The target is an aromatic ring hydroxylase from Spirochaetota.

Target sequence: MAMASDQDIEDALYDVIDPELNMNIVDLGLVYRTHVAEGNIAEVDFTLTYPGCPLGDSIAADIVAQIKKQTDVTEVRANIVWHPPWSHEMMSENARLLMGYPI

Starting nanobody binder, numbered sequentially along the chain: EVQLVESGGGLVQPGGSLRLSCAASGRTDSIRTMAWFRQAPGQEREFVAGIRWRNGGTLYADSVRGRFTNSRDNSKNTLYLQMNSLRAEDTAVYYCAAATSLLLGFNGSWEDFAYWGQGTLVTVSS

This is the structural model for those sequences.
Amino acid sequence: MAMASDQDIEDALYDVIDPELNMNIVDLGLVYRTHVAEGNIAEVDFTLTYPGCPLGDSIAADIVAQIKKQTDVTEVRANIVWHPPWSHEMMSENARLLMGYPI
Amino acid sequence: EVQLVESGGGLVQPGGSLRLSCAASGRTDSIRTMAWFRQAPGQEREFVAGIRWRNGGTLYADSVRGRFTNSRDNSKNTLYLQMNSLRAEDTAVYYCAAATSLLLGFNGSWEDFAYWGQGTLVTVSS
């Protein structure tokens, strides 16, 4: 059985939507790390657009659900991290264009 | 197995501009992040700008935000740094770096970057 790749984990995260911004967390630049560790365990480090955002647990749960749905990993570990602090510069080029930020 | 070659450094007056290039070759399909770091004599290597290779998400050090622009051309596997309004304190050897993770190099995490170029010198002097 082929192990999922770090890219497979990232690709699954395009279906995880930040409900306040109605955009996937990869385009929002909220995903800092995807990794498949020994034992076919997915690890995801992600952040939120501001400290105190109440959506952290719901986004973490959706991360777990989408990765388990789309890959054959045995476990998903989703960690909220705060460094570096998020800024709109981290959004994809497409997301910045859609929201009117400089490219 | 990734090779990075910087170019575009040189001597420029304060207020001037330079554009650095970093050409990537080899197994470039594994690159997820590229970044510029710089090192002045007697200083530690410091983060300048990072870019997520697939989607163009970027981050700048505060000291260069608004003056430097990071960009990429995926068809040429080339990272660019447009440096405007150059100051004497920008004098340094500039290094291109690449990582297989999405980290952008903030907080001096140069140790997370597996691939490095040889550097290109930028001197800002009257």

All structures and outcomes here are computed rather than measured, and each change in binding reflects how a structure prediction model rates that variant's interface.

## Candidate 1

How does replacing the binder's arginine 52 with valine and asparagine 55 with glutamine, both in CDR2, compare with the reference (the best design so far, here the starting one)?

Result: The candidate ranks about level, so the reference stays. Valine cannot make Arg52's hydrogen bonds to the backbone of target Gly29 and Val31. Gln55 gives up a backbone bond with target Glu93, but keeps the packing on Ser92 and bonds to the backbone of Val26 and Met90. Gains and losses may cancel.

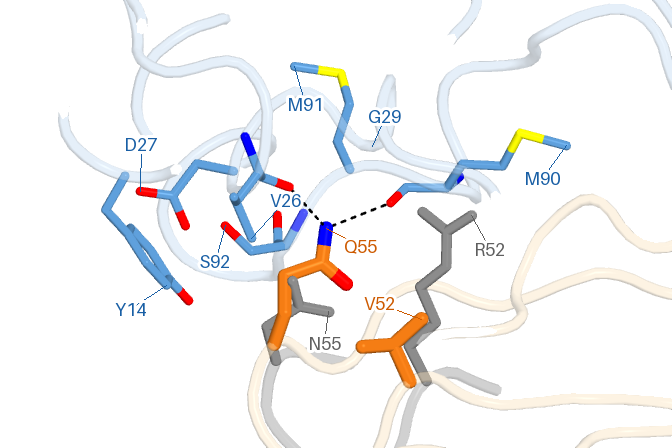
Arginine 52 to valine and asparagine 55 to glutamine near target Val26, Gly29 and Met90, with old side chains gray, new ones orange and target residues blue. Only one of the repeated predictions is pictured each time, with dashes for its possible hydrogen bonds; the description keeps to bonds found in a majority of the models.

## Candidate 2

What follows from changing glycine 56 to alanine in CDR2 and phenylalanine 106 to isoleucine in CDR3?

Result: A weaker binder is expected, and neither replacement is kept. Ala56 preserves the backbone hydrogen bond to target Arg96. Ile106 loses the phenylalanine's packing on target Pro84 and only grazes Tyr32. The pair leaves open whether the cost arises there or from restricting a flexible glycine.

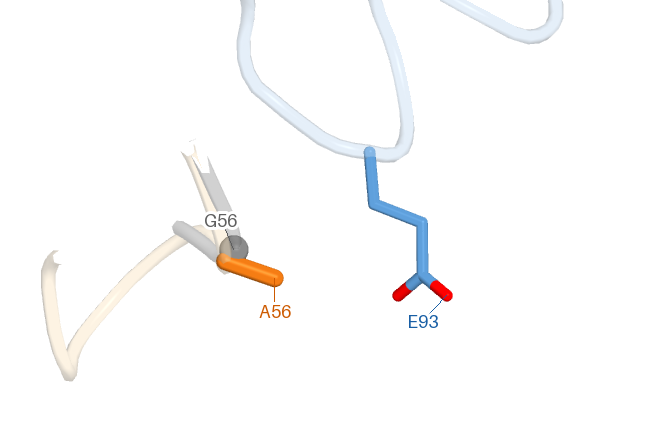
Glycine 56 to alanine, beside target Glu93.

## Candidate 3

How does the binder fare with leucine 59 to proline in CDR2 and leucine 104 to asparagine in CDR3?

Result: It ranks lower than the reference. Leu59 lies against target Pro84 and Met90, whereas proline reaches only Met90. Leu104 brushes the same methionine, and Asn104 makes no lasting contact. Both replacements take hydrophobic surface away from this patch, which plausibly explains the drop.

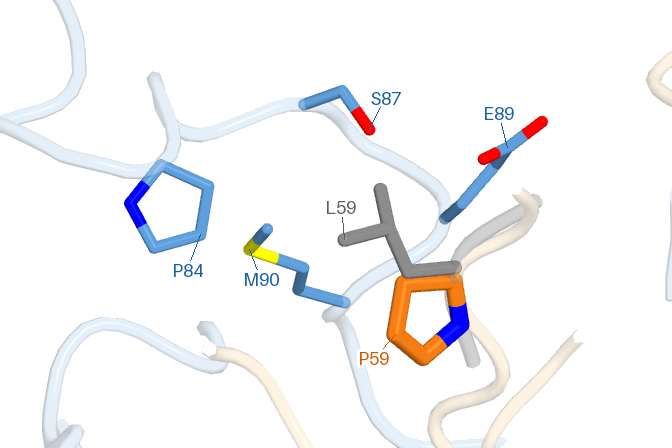
Leucine 59 to proline, with target Pro84 and Met90.

## Candidate 4

What happens with glycine 57 to serine in CDR2 and asparagine 107 to glycine in CDR3?

Result: The candidate ranks far lower. Gly57 sits lightly against target residues Glu89 to Ser92 and Arg96. Serine adds a hydrogen bond to the Met90 backbone, while Gly107 loses a faint contact with target His83. The binder also shifts on the target, so the new bond may come at the expense of the overall fit.

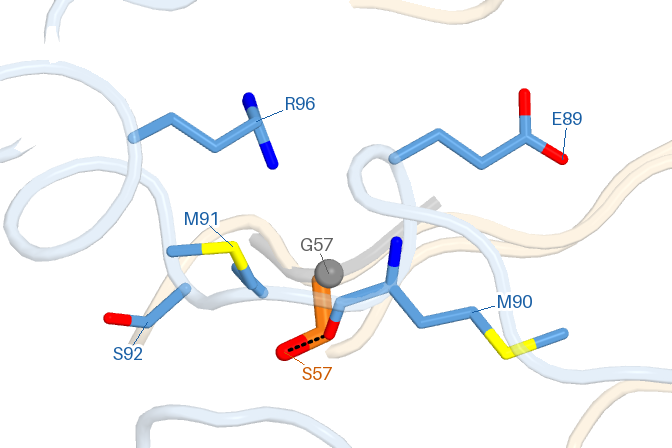
Glycine 57 to serine, among target Glu89, Met90, Ser92 and Arg96.

## Candidate 5

Where do arginine 32 to lysine in CDR1 and glycine 56 to tryptophan in CDR2 leave the design?

Result: It is expected to be a much weaker binder. Lysine keeps the salt bridge to target Glu10 and trades a hydrogen bond to Thr34 for one to Gln7. Trp56 presses against target Glu93, and both the backbone bond to Arg96 and the salt bridge from binder Arg72 to Glu93 disappear. Crowding by the large ring is a likely cause, though it is not tested alone.

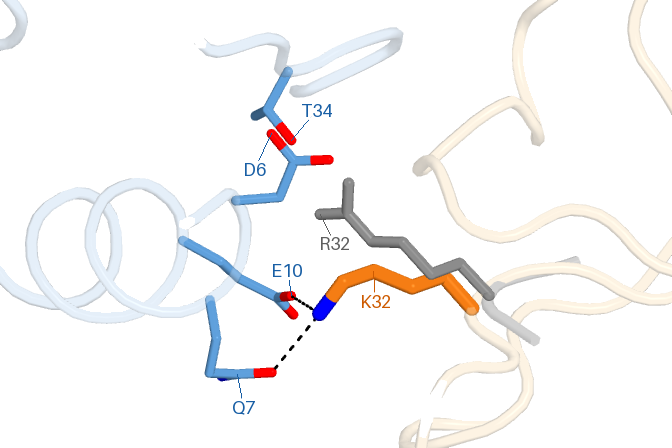
Arginine 32 to lysine, near target Gln7, Glu10 and Thr34.

## Candidate 6

What is the effect of leucine 59 to arginine together with leucine 104 to glutamine?

Result: The pair ranks lower and is dropped. Arg59 still rests on target Pro84 and Met90, as the carbon stem of an arginine can. Gln104 loses the leucine's light touch on Met90. The contacts change little, so the cost may lie in bringing polar groups to a nonpolar surface.

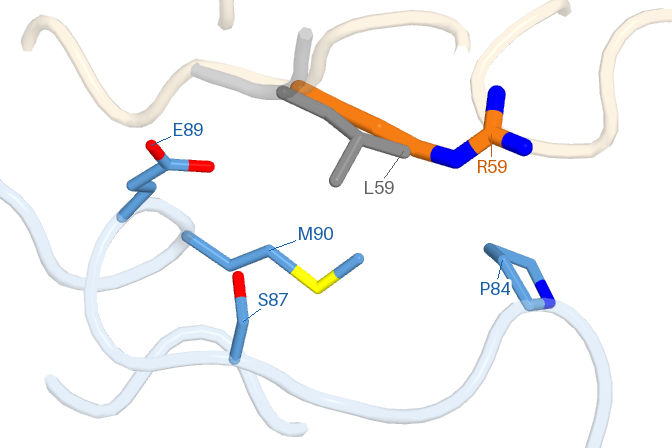
Leucine 59 to arginine, against target Pro84 and Met90.

## Candidate 7

How does CDR2 respond to arginine 54 to glutamine and asparagine 55 to serine?

Result: Predicted binding weakens. Ser55 retains the packing on target Ser92 and the backbone bond with Glu93. Neutral Gln54 cannot replace the salt bridge to target Asp11 and finds no other steady partner. Losing a positive charge beside this acidic helix is the more apparent explanation.

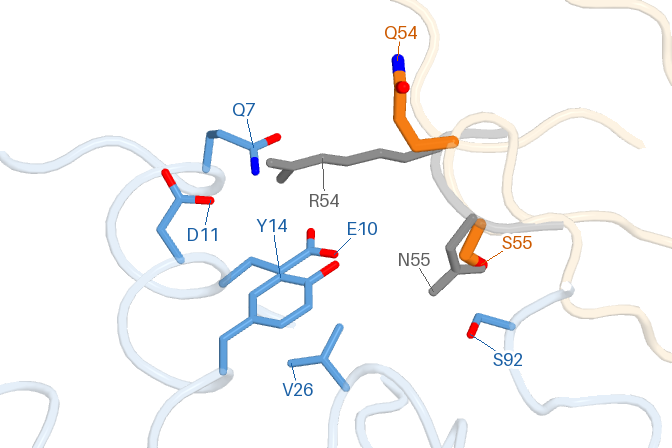
Arginine 54 to glutamine and asparagine 55 to serine, with target Asp11, Tyr14 and Ser92.

## Candidate 8

What does phenylalanine 106 to glycine do on its own?

Result: This candidate ranks higher and becomes the reference. The ring's packing on target Pro84 is gone and glycine makes no steady contact, so the contacts do not explain the gain. Glycine may let CDR3 adopt a shape that phenylalanine, or the isoleucine of candidate 2, hinders.

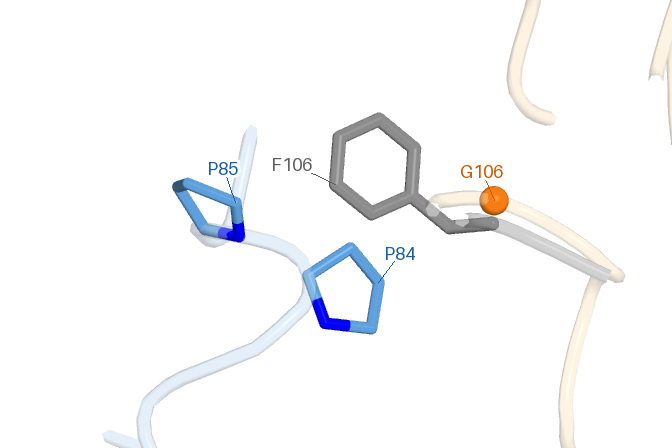
Phenylalanine 106 to glycine, beside target Pro84 and Pro85.

## Candidate 9

With Gly106 in place, how does leucine 59 to arginine fare alone?

Result: It is expected to be a weaker binder, and Leu59 stays. Arginine keeps the packing on target Pro84 and Met90, but contacts elsewhere change. Binder Arg54 loses its salt bridge to target Asp11, and binder Thr58 its backbone bond with Met90, while binder Gly105 gains one with target Tyr32. In this setting, arginine seems to unsettle the rest of CDR2.

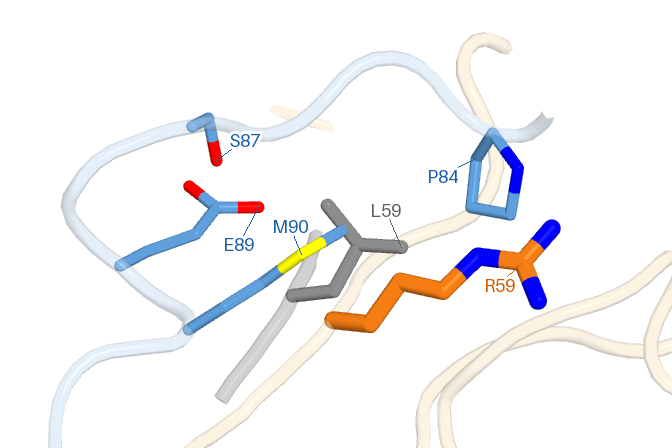
Leucine 59 to arginine, with target Pro84, Glu89 and Met90.

## Candidate 10

What comes of two CDR3 replacements, serine 101 to glutamine and asparagine 107 to aspartate?

Result: The candidate ranks higher, and both pass into the new reference. Ser101 has no steady partner, whereas the longer glutamine reaches target Asp6 and Thr34. Next to it, binder Thr100 gains a hydrogen bond to Asp6 and binder Leu102 pairs backbones with Thr34. Asp107 gives up the asparagine's packing on target Pro84, and binder Arg54 loses its bridge to Asp11. Better seating of CDR3 probably outweighs the losses, though neither replacement is isolated.

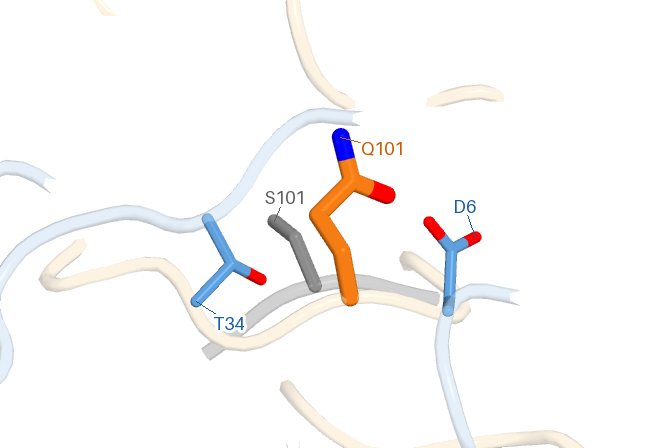
Serine 101 to glutamine near target Asp6 and Thr34, with the old binder laid onto the new pose.

## Candidate 11

How do arginine 32 to histidine and asparagine 55 to alanine compare with the reference?

Result: They rank far lower. His32 hydrogen bonds to target Glu10 and lies against it, but lacks the arginine's salt bridge and its bond to Gln7. Ala55 keeps the contacts with target Ser92 and Glu93 while shedding a polar amide. Binder Arg52 also moves from the backbone of target Val31 to that of Val26 and Met90. These changes do not clearly account for so large a fall.

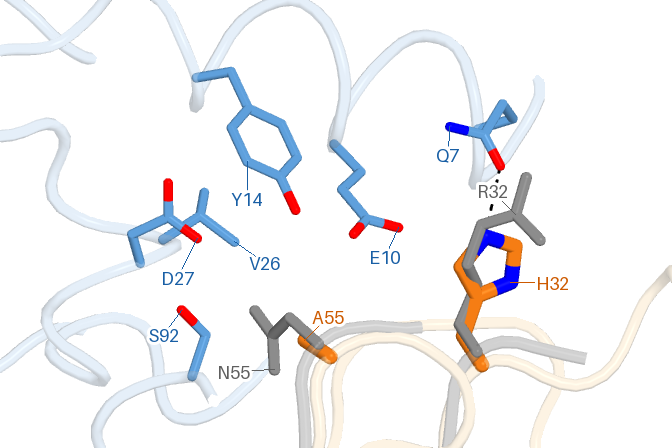
Arginine 32 to histidine and asparagine 55 to alanine, with target Gln7, Glu10 and Ser92.

## Candidate 12

Does leucine 103 to valine, in CDR3, change the ranking?

Result: The ranking is essentially unchanged, and Leu103 is retained. Leucine packs against target Arg33, while the shorter valine only skims Tyr32 and Arg33. Binder Asp112 picks up packing on Arg33, which may compensate.

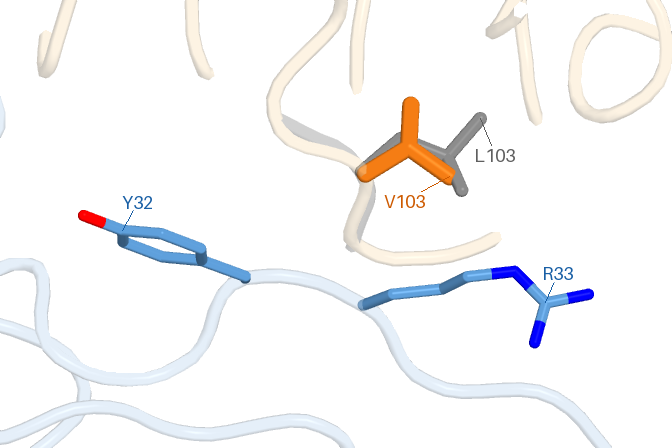
Leucine 103 to valine, beside target Tyr32 and Arg33.

## Candidate 13

What happens with arginine 52 to leucine and glutamine 101 to glycine?

Result: A weaker binder is expected. Leu52 cannot hydrogen bond to the backbone of target Val31, and Gly101 has no side chain to lay against Asp6 and Thr34. Since candidate 1 loses Arg52 without a net cost, suspicion falls more on the missing glutamine.

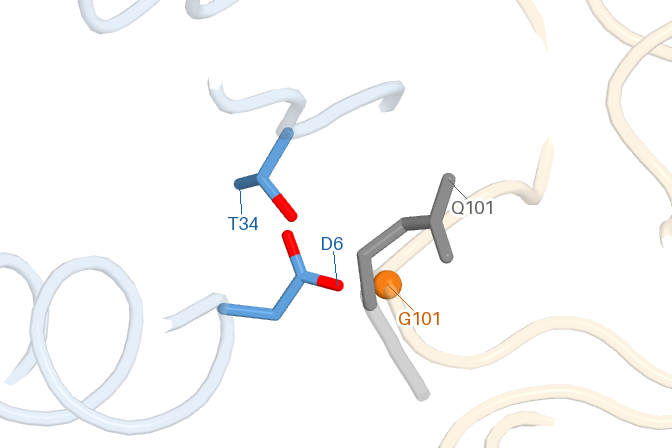
Glutamine 101 to glycine, near target Asp6 and Thr34.

## Candidate 14

How does the design fare with glycine 56 to histidine and leucine 104 to arginine?

Result: It ranks far below the reference. In the reference, Gly56 lies close to target Met91, Glu93 and Arg96, and Leu104 now nestles against Tyr32, Pro84 and Met90 while pairing backbones with Tyr32. The candidate cannot be placed reliably, so its contacts are unknown. A ring in a tight space or a charge in a hydrophobic site could each be responsible.

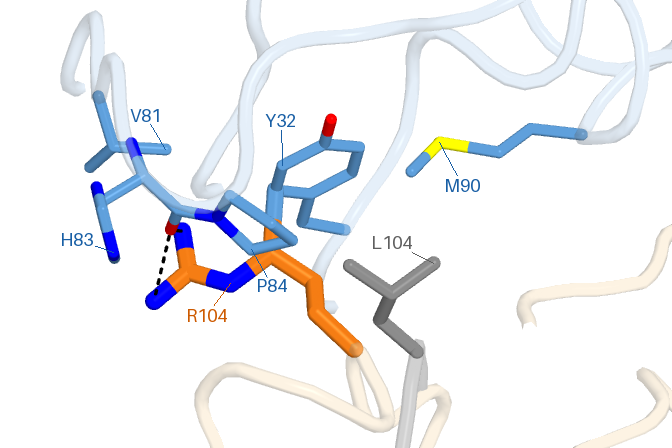
Leucine 104 to arginine, with target Tyr32, Pro84 and Met90.

## Candidate 15

What do arginine 52 to tyrosine and threonine 58 to isoleucine do together?

Result: Expected binding stays about the same, and the reference stands. Tyrosine preserves the hydrogen bond to the backbone of target Val31, suggesting that no charge is needed here. Ile58 loses the threonine's packing on target Glu89, but keeps the backbone bond to it and adds one with Met90. Such bonds can survive a change of side chain.

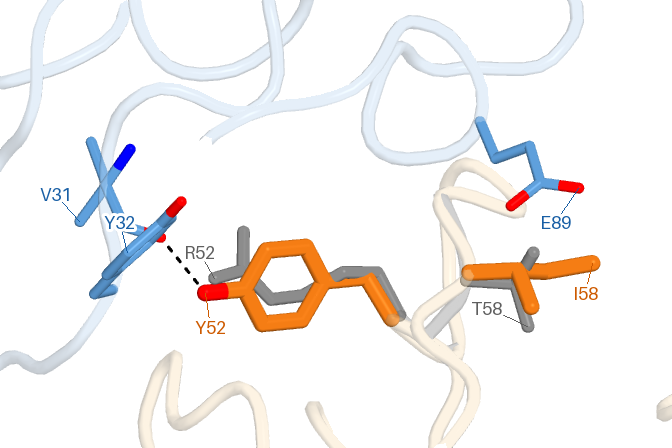
Arginine 52 to tyrosine and threonine 58 to isoleucine, with target Val31, Tyr32 and Glu89.

## Candidate 16

What follows from leucine 102 to tyrosine and leucine 104 to arginine, both in CDR3?

Result: The candidate is expected to be a far weaker binder. Leu102 normally fits among target Glu10, Val26, Val31 and Thr34, with its backbone bonded to Thr34. After both leucines are replaced, the model finds no trustworthy arrangement of the complex. Tyrosine may be too large, but Arg104 is shared with candidate 14 and could explain both outcomes.

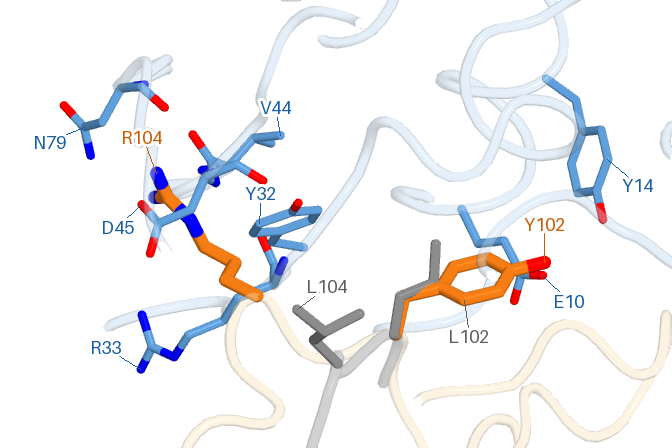
Leucine 102 to tyrosine and leucine 104 to arginine, laid onto the earlier design's pose, with target Glu10, Tyr32 and Arg33.

## Candidate 17

Where does arginine 32 to serine, combined with leucine 59 to arginine, place the design?

Result: It ranks higher and becomes the reference, with both replacements. Ser32 exchanges the salt bridge to target Glu10 for a hydrogen bond and no longer reaches Gln7. Arg59 rests on target Pro84, as leucine does. Binder Arg54 regains its bridge to target Asp11 and packs on Tyr14, to which binder Asn55 now bonds, while binder Leu103 and Asp112 release target Arg33. A small residue at 32 may let CDR2 settle against the helix. Arg59 lowers the ranking in candidate 9, making serine the likelier contributor, although the background differs.

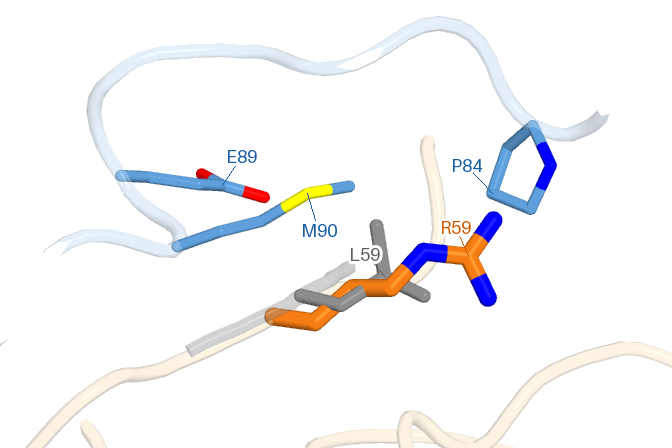
Leucine 59 to arginine, near target Pro84, Glu89 and Met90.

## Candidate 18

What is the effect of arginine 54 to histidine alone?

Result: The candidate ranks lower, and Arg54 stays. Histidine, shorter and mostly neutral, loses both the salt bridge to target Asp11 and the packing on Tyr14. Neighboring binder Asn55 also loses its bonds to target Asp27 and the Val26 backbone. New contacts around target Glu89 and Met90 apparently do not make up for this.

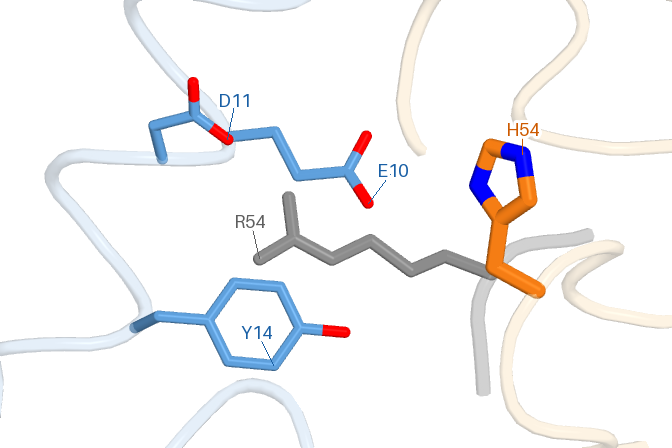
Arginine 54 to histidine, with target Glu10, Asp11 and Tyr14.

## Candidate 19

How does leucine 103 to phenylalanine compare with the reference?

Result: It is expected to be a weaker binder and is not kept. Leu103 here only brushes target Tyr32 and Arg33. The ring packs on Arg33, but binder Leu104 loses its packing on target Tyr32 and Pro84. Because the smaller valine is tolerated, extra bulk at 103 probably displaces a more valuable neighbor.

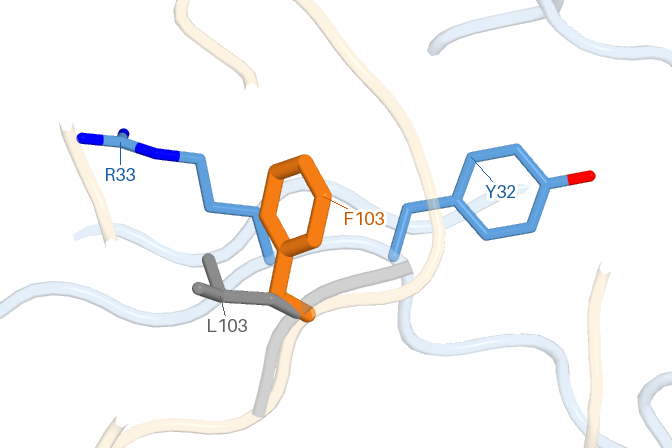
Leucine 103 to phenylalanine, beside target Tyr32 and Arg33.

## The overall best

Candidate 17 is the best design. It carries Ser32, Arg59, Gln101, Gly106 and Asp107, ranks far higher than the start, and has a confidently predicted interface.

Final sequence: EVQLVESGGGLVQPGGSLRLSCAASGRTDSISTMAWFRQAPGQEREFVAGIRWRNGGTRYADSVRGRFTNSRDNSKNTLYLQMNSLRAEDTAVYYCAAATQLLLGGDGSWEDFAYWGQGTLVTVSS

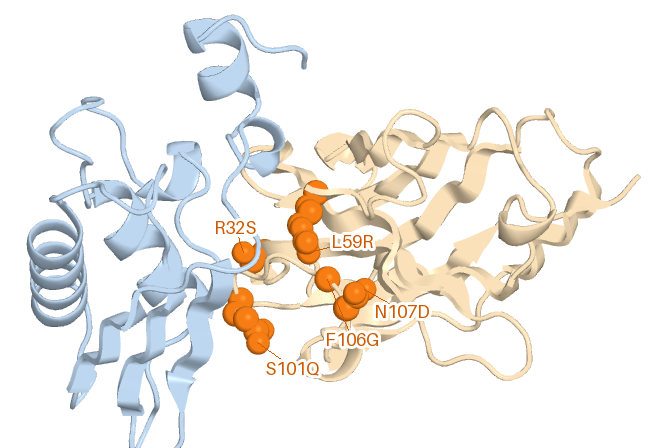
The whole final complex, with the target pale blue, the binder pale orange and side chains that differ from the start as orange spheres.

## What this target wants

The predictions favor a CDR3 that pairs its backbone with the target's Tyr32 to Thr34 strand and anchors it with leucines. Binder Leu102 sits by target Val26 and Val31, and binder Leu104 by Tyr32, Pro84 and Met90. Beside them, binder Thr100 and Gln101 supply polar side chains that reach target Asp6. Position 103 suits a modest aliphatic residue, and 106 does best as glycine.

The target's acidic helices favor well-placed positive charges: binder Arg54 for Asp11, and framework Arg65 and Arg72 for Glu89 and Glu93, though the framework pair is never varied. Binder Asn55 bonds to target Tyr14 and Asp27, and binder Thr58 holds the Glu89 backbone. Position 32 does best as a small hydrogen bond donor to target Glu10, at least alongside Arg59, which is not favored alone. Position 52 appears more permissive.

The predictions argue against an aromatic ring at binder position 103 and against shortening or neutralizing Arg54. From paired replacements only, they also discourage side chains at Gly56 and Gly57, a larger residue at 102, and polar or charged residues at 104.